Biochemist: What is the target, and where does the binder sit?

Structural biologist: It is a DUF4364 family protein from Oscillospiraceae. The site is a largely helical surface, which a 69-residue minibinder meets with a helix, a strand and nearby loops. Every structure here, and every gain, loss or lack of change, is computed rather than measured.

Biochemist: The target sequence is: MENSAFIHGTEPGGLTTTTEIKVLLCHLCGQHPTGVPQKLLVDSLTVEGIANYFELTSAIGALIDGGQLRVQGDLLLLGQGARDSAELLAAQVPLSVREKAEELLGRQMELLRRQSETDVRILKVSDGYVVRCSVLDIGTDLFAVSIFAPTKAQAQRIRDNFLQDPQRLYQYNLFLLTGDDFAD

The starting binder is: RVIFIDPNGREHDLLLPELDLSRAADRRRAVIVTAFLLSGEPITPEEALERSEVTRQPDGSWVITLRPR

Structure prediction before any mutation:
Amino acid sequence: MENSAFIHGTEPGGLTTTTEIKVLLCHLCGQHPTGVPQKLLVDSLTVEGIANYFELTSAIGALIDGGQLRVQGDLLLLGQGARDSAELLAAQVPLSVREKAEELLGRQMELLRRQSETDVRILKVSDGYVVRCSVLDIGTDLFAVSIFAPTKAQAQRIRDNFLQDPQRLYQYNLFLLTGDDFAD
Amino acid sequence: RVIFIDPNGREHDLLLPELDLSRAADRRRAVIVTAFLLSGEPITPEEALERSEVTRQPDGSWVITLRPR
Repeated sequence: MENSAFIHGTEPGGLTTTTEIKVLLCHLCGQHPTGVPQKLLVDSLTVEGIANYFELTSAIGALIDGGQLRVQGDLLLLGQGARDSAELLAAQVPLSVREKAEELLGRQMELLRRQSETDVRILKVSDGYVVRCSVLDIGTDLFAVSIFAPTKAQAQRIRDNFLQDPQRLYQYNLFLLTGDDFAD
Repeated sequence: RVIFIDPNGREHDLLLPELDLSRAADRRRAVIVTAFLLSGEPITPEEALERSEVTRQPDGSWVITLRPR
């Protein structure tokens, strides 16, 4: 019997059949036409027990093999024709589960987008390095700092720490300079 | 009530509230949609229609069976 998701660590309000899982996956990928990283999709749906890891990864593989999802680099995209199938079978997924999944994935996709809107340059100068860390908006600096580092190791550490959480640096500096709290 | 039987013999209980399977056009659309999403293989609309049988059960439910290649 392969229809129960509860056997493998799914929360009681999660998906119970392979059909539900496949429909949800196609729905979510359709909402993000530029693509969804497979790891992000799996992590978003497992963190609150919507479906278990094994059933999710098995369903993704089956959808890729069948052409309902296609792979472009590390991204999953909705295959041609899969939107119609997902829409017609939408009732398969309980509305509360669908809305929870949409919220979880949407939050993670927004975080990913913000991380990709950054630039870091390490420039060698006569006595060390200058590290320029930028948060971009449509290719133009929204926020930028330049910091001198006497060694390459320190320059790389500045780069790595900035890339780990660029919004933290931006929001903290904004708070210090304006007196306002961090943005939501 | 609609049951899809995939090529491995597994039953999938489906909810297709927007389709009226008493109509031939809706039966064809149901075959294409279910075979495409649930067969586990790449399948064209033409192949889905050729490999599928749609039967109405005495209780009024519908069964869509996709035969193996």

How do they fit together?

Structural biologist: The binder's helix lays V33, F36, L37 and L38 across a surface that includes target T19, Q68, A82, S85, L88 and L89. The binder loop from L14 to L19 covers target L88, L89, A91 and Q92. This design is our first template, meaning the best so far, on which each round builds.

Biochemist: Round one is R10N/E18G/V33H. What happens?

Structural biologist: Predicted affinity rises, and this becomes the template. In the helix, V33 lies against target S85, L88 and L89; histidine trades L89 for D84 and hydrogen-bonds to S85. Neither N10 in the strand nor G18 in the loop makes a lasting contact, so the new bond is a plausible cause, though it isn't isolated.

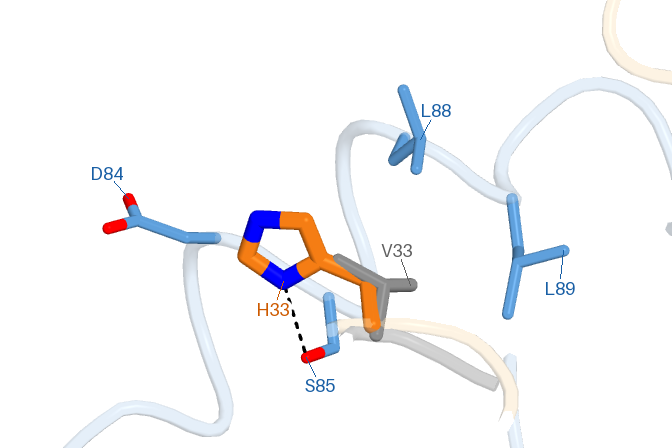
V33H beside target D84, S85, L88 and L89, with the old side chain gray, the new one orange and target residues blue. These views use one predicted model apiece and draw its polar contacts as dashes; the description keeps to bonds found in a majority of the models.

Biochemist: What about H33R/T34S, both in the helix?

Structural biologist: That is predicted to be very harmful. The binder sits differently, with R33 leaving the target's S85 patch for T19, L89 and Q92, while S34 loses threonine's faint touch on target L89. Arginine may be too long for histidine's place.

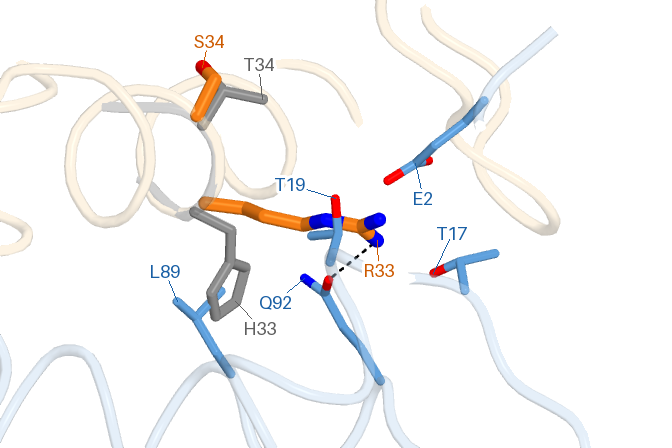
H33R/T34S near target T19, L89 and Q92, with the old binder laid onto the new pose.

Biochemist: And L14I/T34V?

Structural biologist: The pair is predicted to be helpful and is carried forward. Valine replaces threonine's hydroxyl with a methyl and settles against target L89, a sensible match for a leucine. In the loop, I14 only grazes target L89 and Q92, where L14 packs, so I suspect the gain comes from valine.

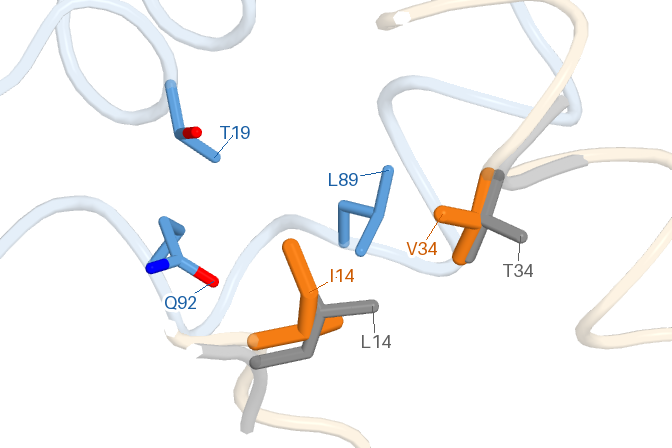
L14I/T34V with target T19, L89 and Q92.

Biochemist: How does L15F/H33Q fare?

Structural biologist: It is less likely to bind, by the model. The pose shifts, and F15 in the loop keeps its backbone hydrogen bond to target Q92 but stops packing against it. Q33 retains histidine's neighbours and adds hydrogen bonds to target S85, so extra bonds alone don't ensure a better design.

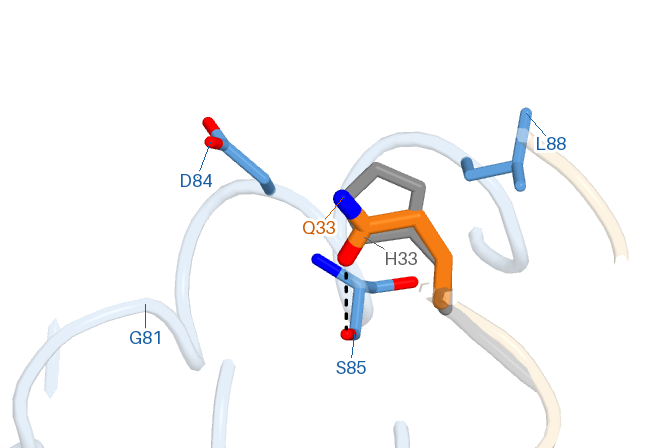
H33Q among target G81, D84, S85 and L88.

Biochemist: What does L16M/V34F/F36M do?

Structural biologist: Predicted affinity falls sharply. M16 gives up leucine's hold on target L88 and L89, which F34 now covers, and binder L15 and P17 no longer rest on target A91. Perhaps the larger ring crowds the loop away. Meanwhile M36 loses phenylalanine's packing against target Q68 and A82.

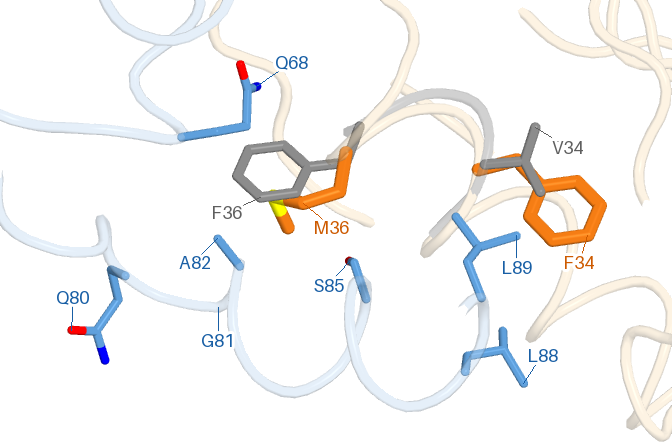
V34F/F36M with target residues including Q68, A82, L88 and L89.

Biochemist: And the helix neighbours, F36K/L37Y?

Structural biologist: They are predicted to be severely damaging. In the template, F36 lies on target Q68 and A82, and L37 on target V23, S85 and L89. The variant can't be placed reliably, so I can only infer that added charge and bulk suit this mostly nonpolar surface poorly.

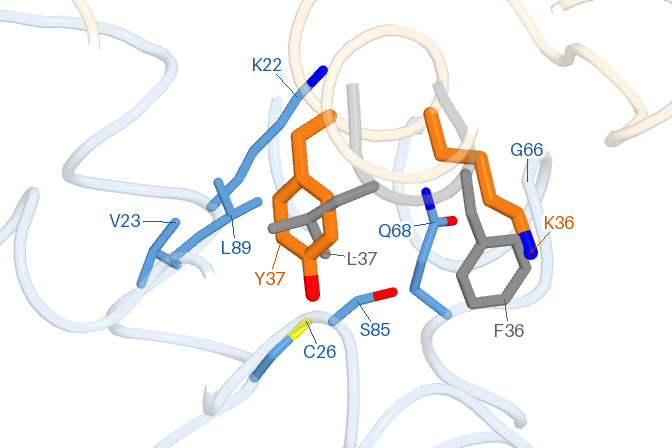
F36K/L37Y with target residues including V23, Q68, S85 and L89.

Biochemist: What comes of P17S/L19Y, in the loop?

Structural biologist: The binder is much less likely to bind, by the model. P17 and L19 rest on target A91 and L88, respectively. The variant docks another way, with S17 hydrogen-bonded to target E20 and Y19 against target Q92. Losing proline's rigidity may let the loop rearrange, though tyrosine could contribute too.

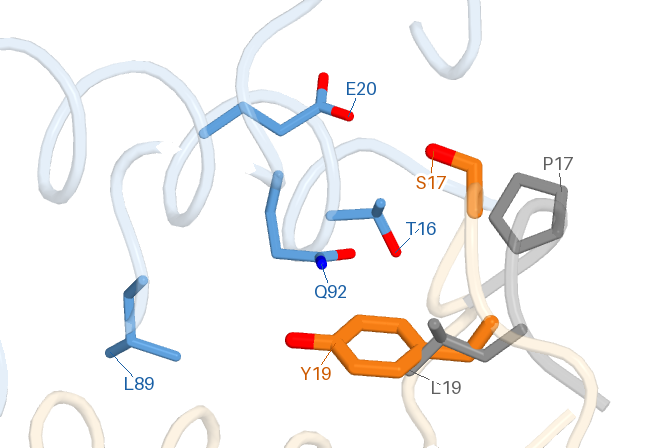
P17S/L19Y near target T16, E20, L89 and Q92, with the old binder superposed on the new pose.

Biochemist: How about L19I/F36M?

Structural biologist: That is predicted to be harmful. I19 still meets target L88. M36 keeps the backbone hydrogen bond to target Q68 but again loses the packing on Q68 and A82, suggesting that a flat ring covers this patch better than a flexible chain.

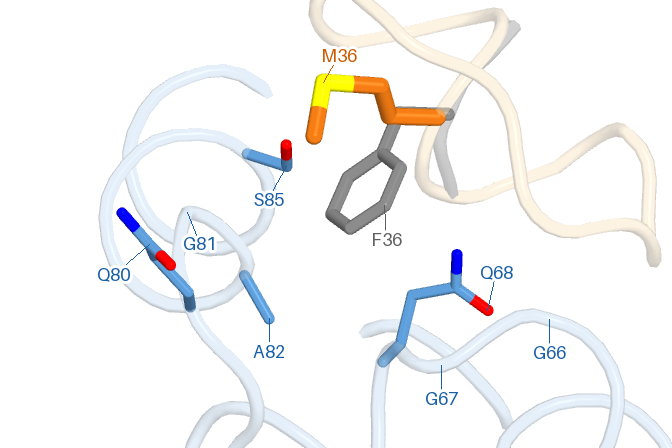
F36M with target residues including Q68, G81 and A82.

Biochemist: Next is L15Q/L38R/P42A.

Structural biologist: Predicted affinity falls steeply, and no dependable pose emerges. The template sets loop L15 against target A91 and Q92, helix L38 against target T19, and loop P42 against target G66. Making both leucines polar probably sacrifices useful packing, but the three effects can't be separated.

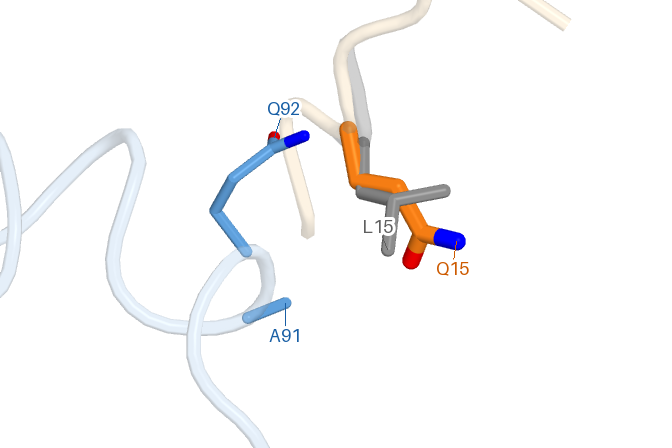
L15Q beside target A91 and Q92, with the variant laid onto the earlier design's pose.

Biochemist: And D13W/P42N?

Structural biologist: The pair is predicted to be tolerated, with about no change, so the template stays. Strand position 13 bonds to target Q92 through its backbone, which tryptophan can do just as aspartate does. N42 rests on target G66 like proline. Added contacts from binder I14 and E41 bring no evident benefit.

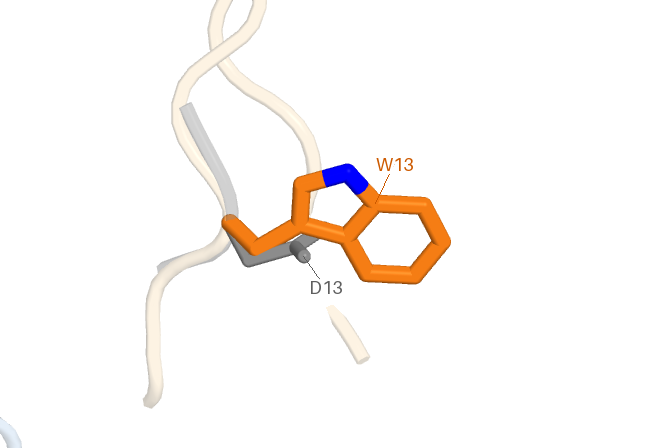
D13W, with no target residue close enough to be drawn.

Biochemist: What happens with L19F/L38F?

Structural biologist: This is predicted to be advantageous and becomes the template. F19 stays on target L88. Where L38 reaches only target T19, F38 also spans K22, V23 and L89, so the ring seems to fill space between two target helices. That may outweigh the loss of hydrogen bonds from binder H12 and D13, although F19 could share the credit.

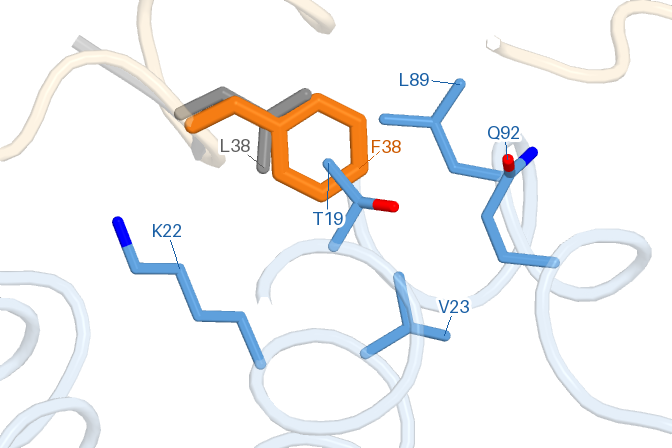
L38F with target T19, K22, V23, L89 and Q92.

Biochemist: From there, what does L15Y/F38H give?

Structural biologist: It is predicted to be very damaging. The binding arrangement changes, with Y15 moving from target A91 and Q92 to T16, and H38 finding no stable partner. Histidine is aromatic, but probably too polar to replace phenylalanine beside target V23 and L89.

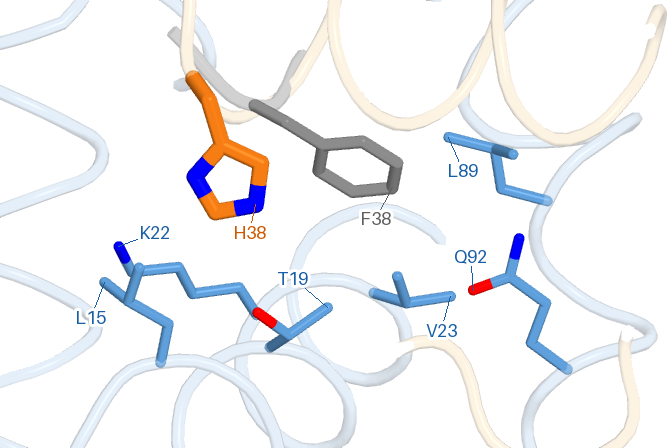
F38H with target residues including T19, K22, V23 and L89.

Biochemist: And N10L/F36N/F38W?

Structural biologist: That variant is far less likely to bind, by the model, and its placement is uncertain. N10 merely brushes target M1, so the two well-packed phenylalanines seem the greater losses. Asparagine offers little nonpolar surface at 36, and tryptophan may be oversized at 38.

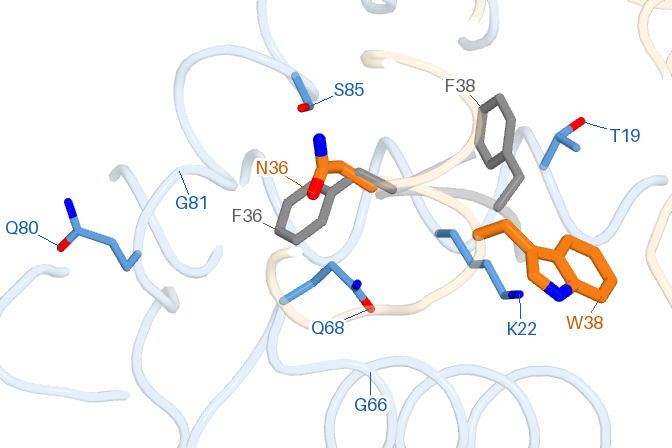
F36N/F38W near target T19, K22, Q68 and G81, with the variant placed in the earlier design's pose.

Biochemist: How does H33L/P42A turn out?

Structural biologist: Predicted affinity falls a long way. In a different pose, L33 lies on target L89, and A42 meets target Q68 in place of G66. Leucine can't reproduce histidine's side-chain hydrogen bond to target S85, which may help position the helix, though the lost proline could also matter.

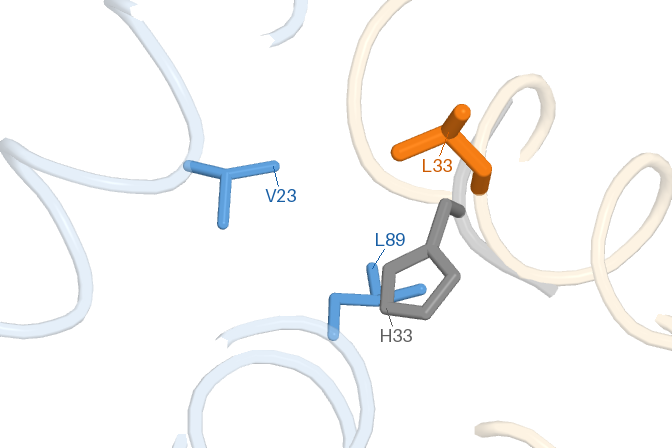
H33L near target V23 and L89, with the old binder laid onto the new pose.

Biochemist: What about E11L/F38Q?

Structural biologist: It is predicted to be strongly harmful. Strand position 11 hardly reaches the target either way. Q38 hydrogen-bonds to target T19 and K22 but abandons V23 and L89, and binder V34 also comes off target L89. Polar bonds appear to be a poor exchange for that hydrophobic packing.

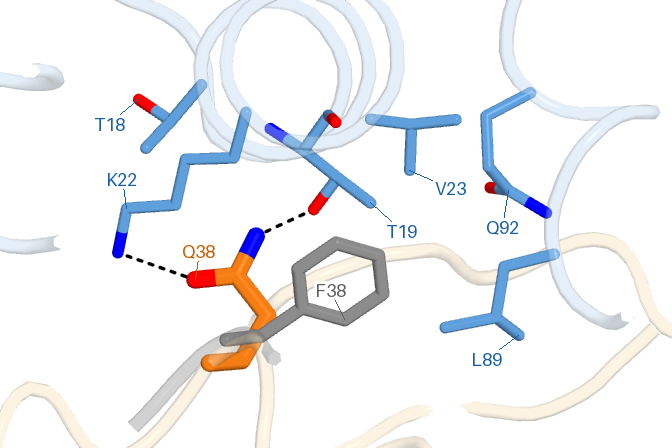
F38Q with target residues including T19, K22, V23 and L89.

Biochemist: And F19H/L37I/F38I?

Structural biologist: Predicted affinity falls. H19 keeps target L88, and I37 exchanges target Q68 for V23, C26 and A86. I38 gains a backbone hydrogen bond to target K22 but packs only against T19. Losing the ring's reach may be the cost, even with the H12 and D13 hydrogen bonds restored on the binder's strand.

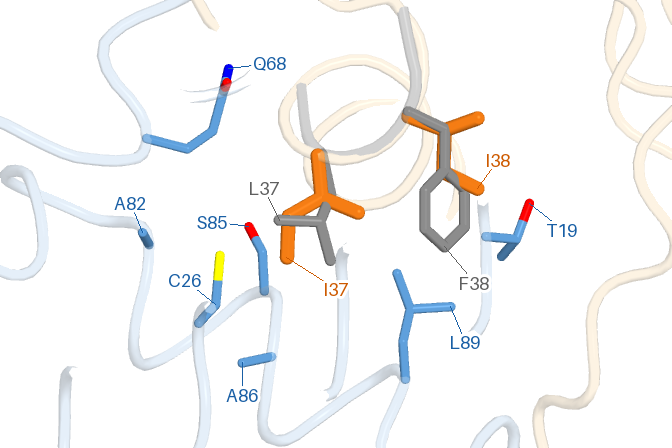
L37I/F38I with target residues including T19, C26, S85, A86 and L89.

Biochemist: What does E11D/L16Q do?

Structural biologist: It is predicted to be highly damaging, which the contacts don't explain well. D11 loses a glancing approach to target M1 and E2, and Q16 skims target L89 just as L16 does. Binder L15 does slip off target A91, so L16 might support the loop's shape.

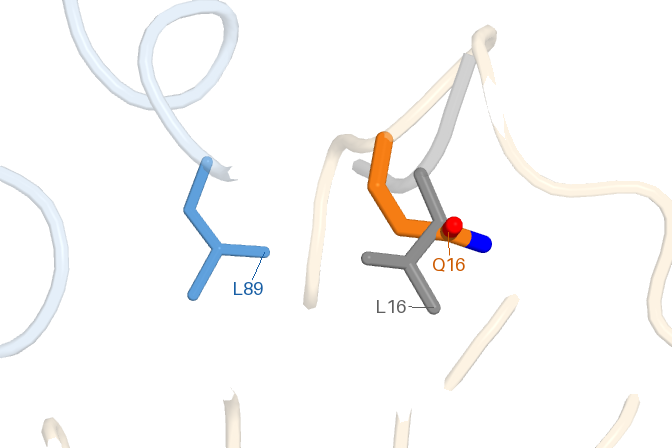
L16Q beside target L89.

Biochemist: And L37M/F38K/P42E?

Structural biologist: The design is much less likely to bind, by the model, with no trustworthy pose to inspect. In the template, L37 and F38 share target L89, and P42 meets target G66. Burying lysine in the ring's place would probably be costly, but any of the three could contribute.

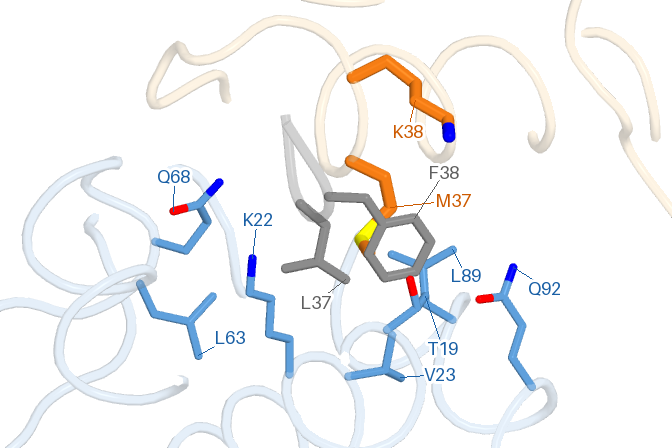
L37M/F38K with target residues including T19, K22, V23, Q68 and L89.

Biochemist: Which design comes out best overall?

Structural biologist: The template from round eleven, which carries R10N/L14I/E18G/L19F/V33H/T34V/L38F. Its predicted affinity is far above the starting design's, and its interface is modelled with confidence.

Its sequence is: RVIFIDPNGNEHDILLPGFDLSRAADRRRAVIHVAFLFSGEPITPEEALERSEVTRQPDGSWVITLRPR

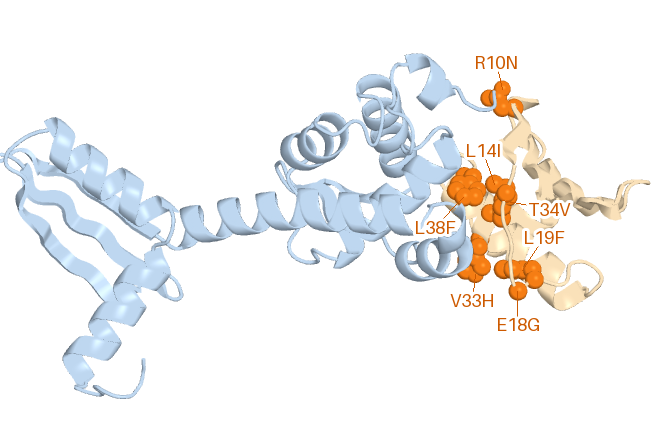
The whole final complex, with the target pale blue, the binder pale orange and side chains that differ from the start as orange spheres.

Biochemist: So what does this target want from a binder?

Structural biologist: The predictions favor a largely hydrophobic helix face, with F38 spanning target T19, K22, V23 and L89, compact V34 and aliphatic L37 against target L89, and the F36 ring over target Q68, G81 and A82. At the more polar edge they favor H33, hydrogen-bonded to target S85. Alongside, they favor a nonpolar loop that keeps L16, sets L15 and P17 on target A91 and F19 on target L88, and offers a backbone hydrogen bond to target Q92.

Binder positions 13 and 42 appear to allow some variety. The predictions argue against polar or charged residues at 36 and 38, replacing H33, and making the loop's leucines polar. Since the mutations come in groups, each single-position preference remains an inference.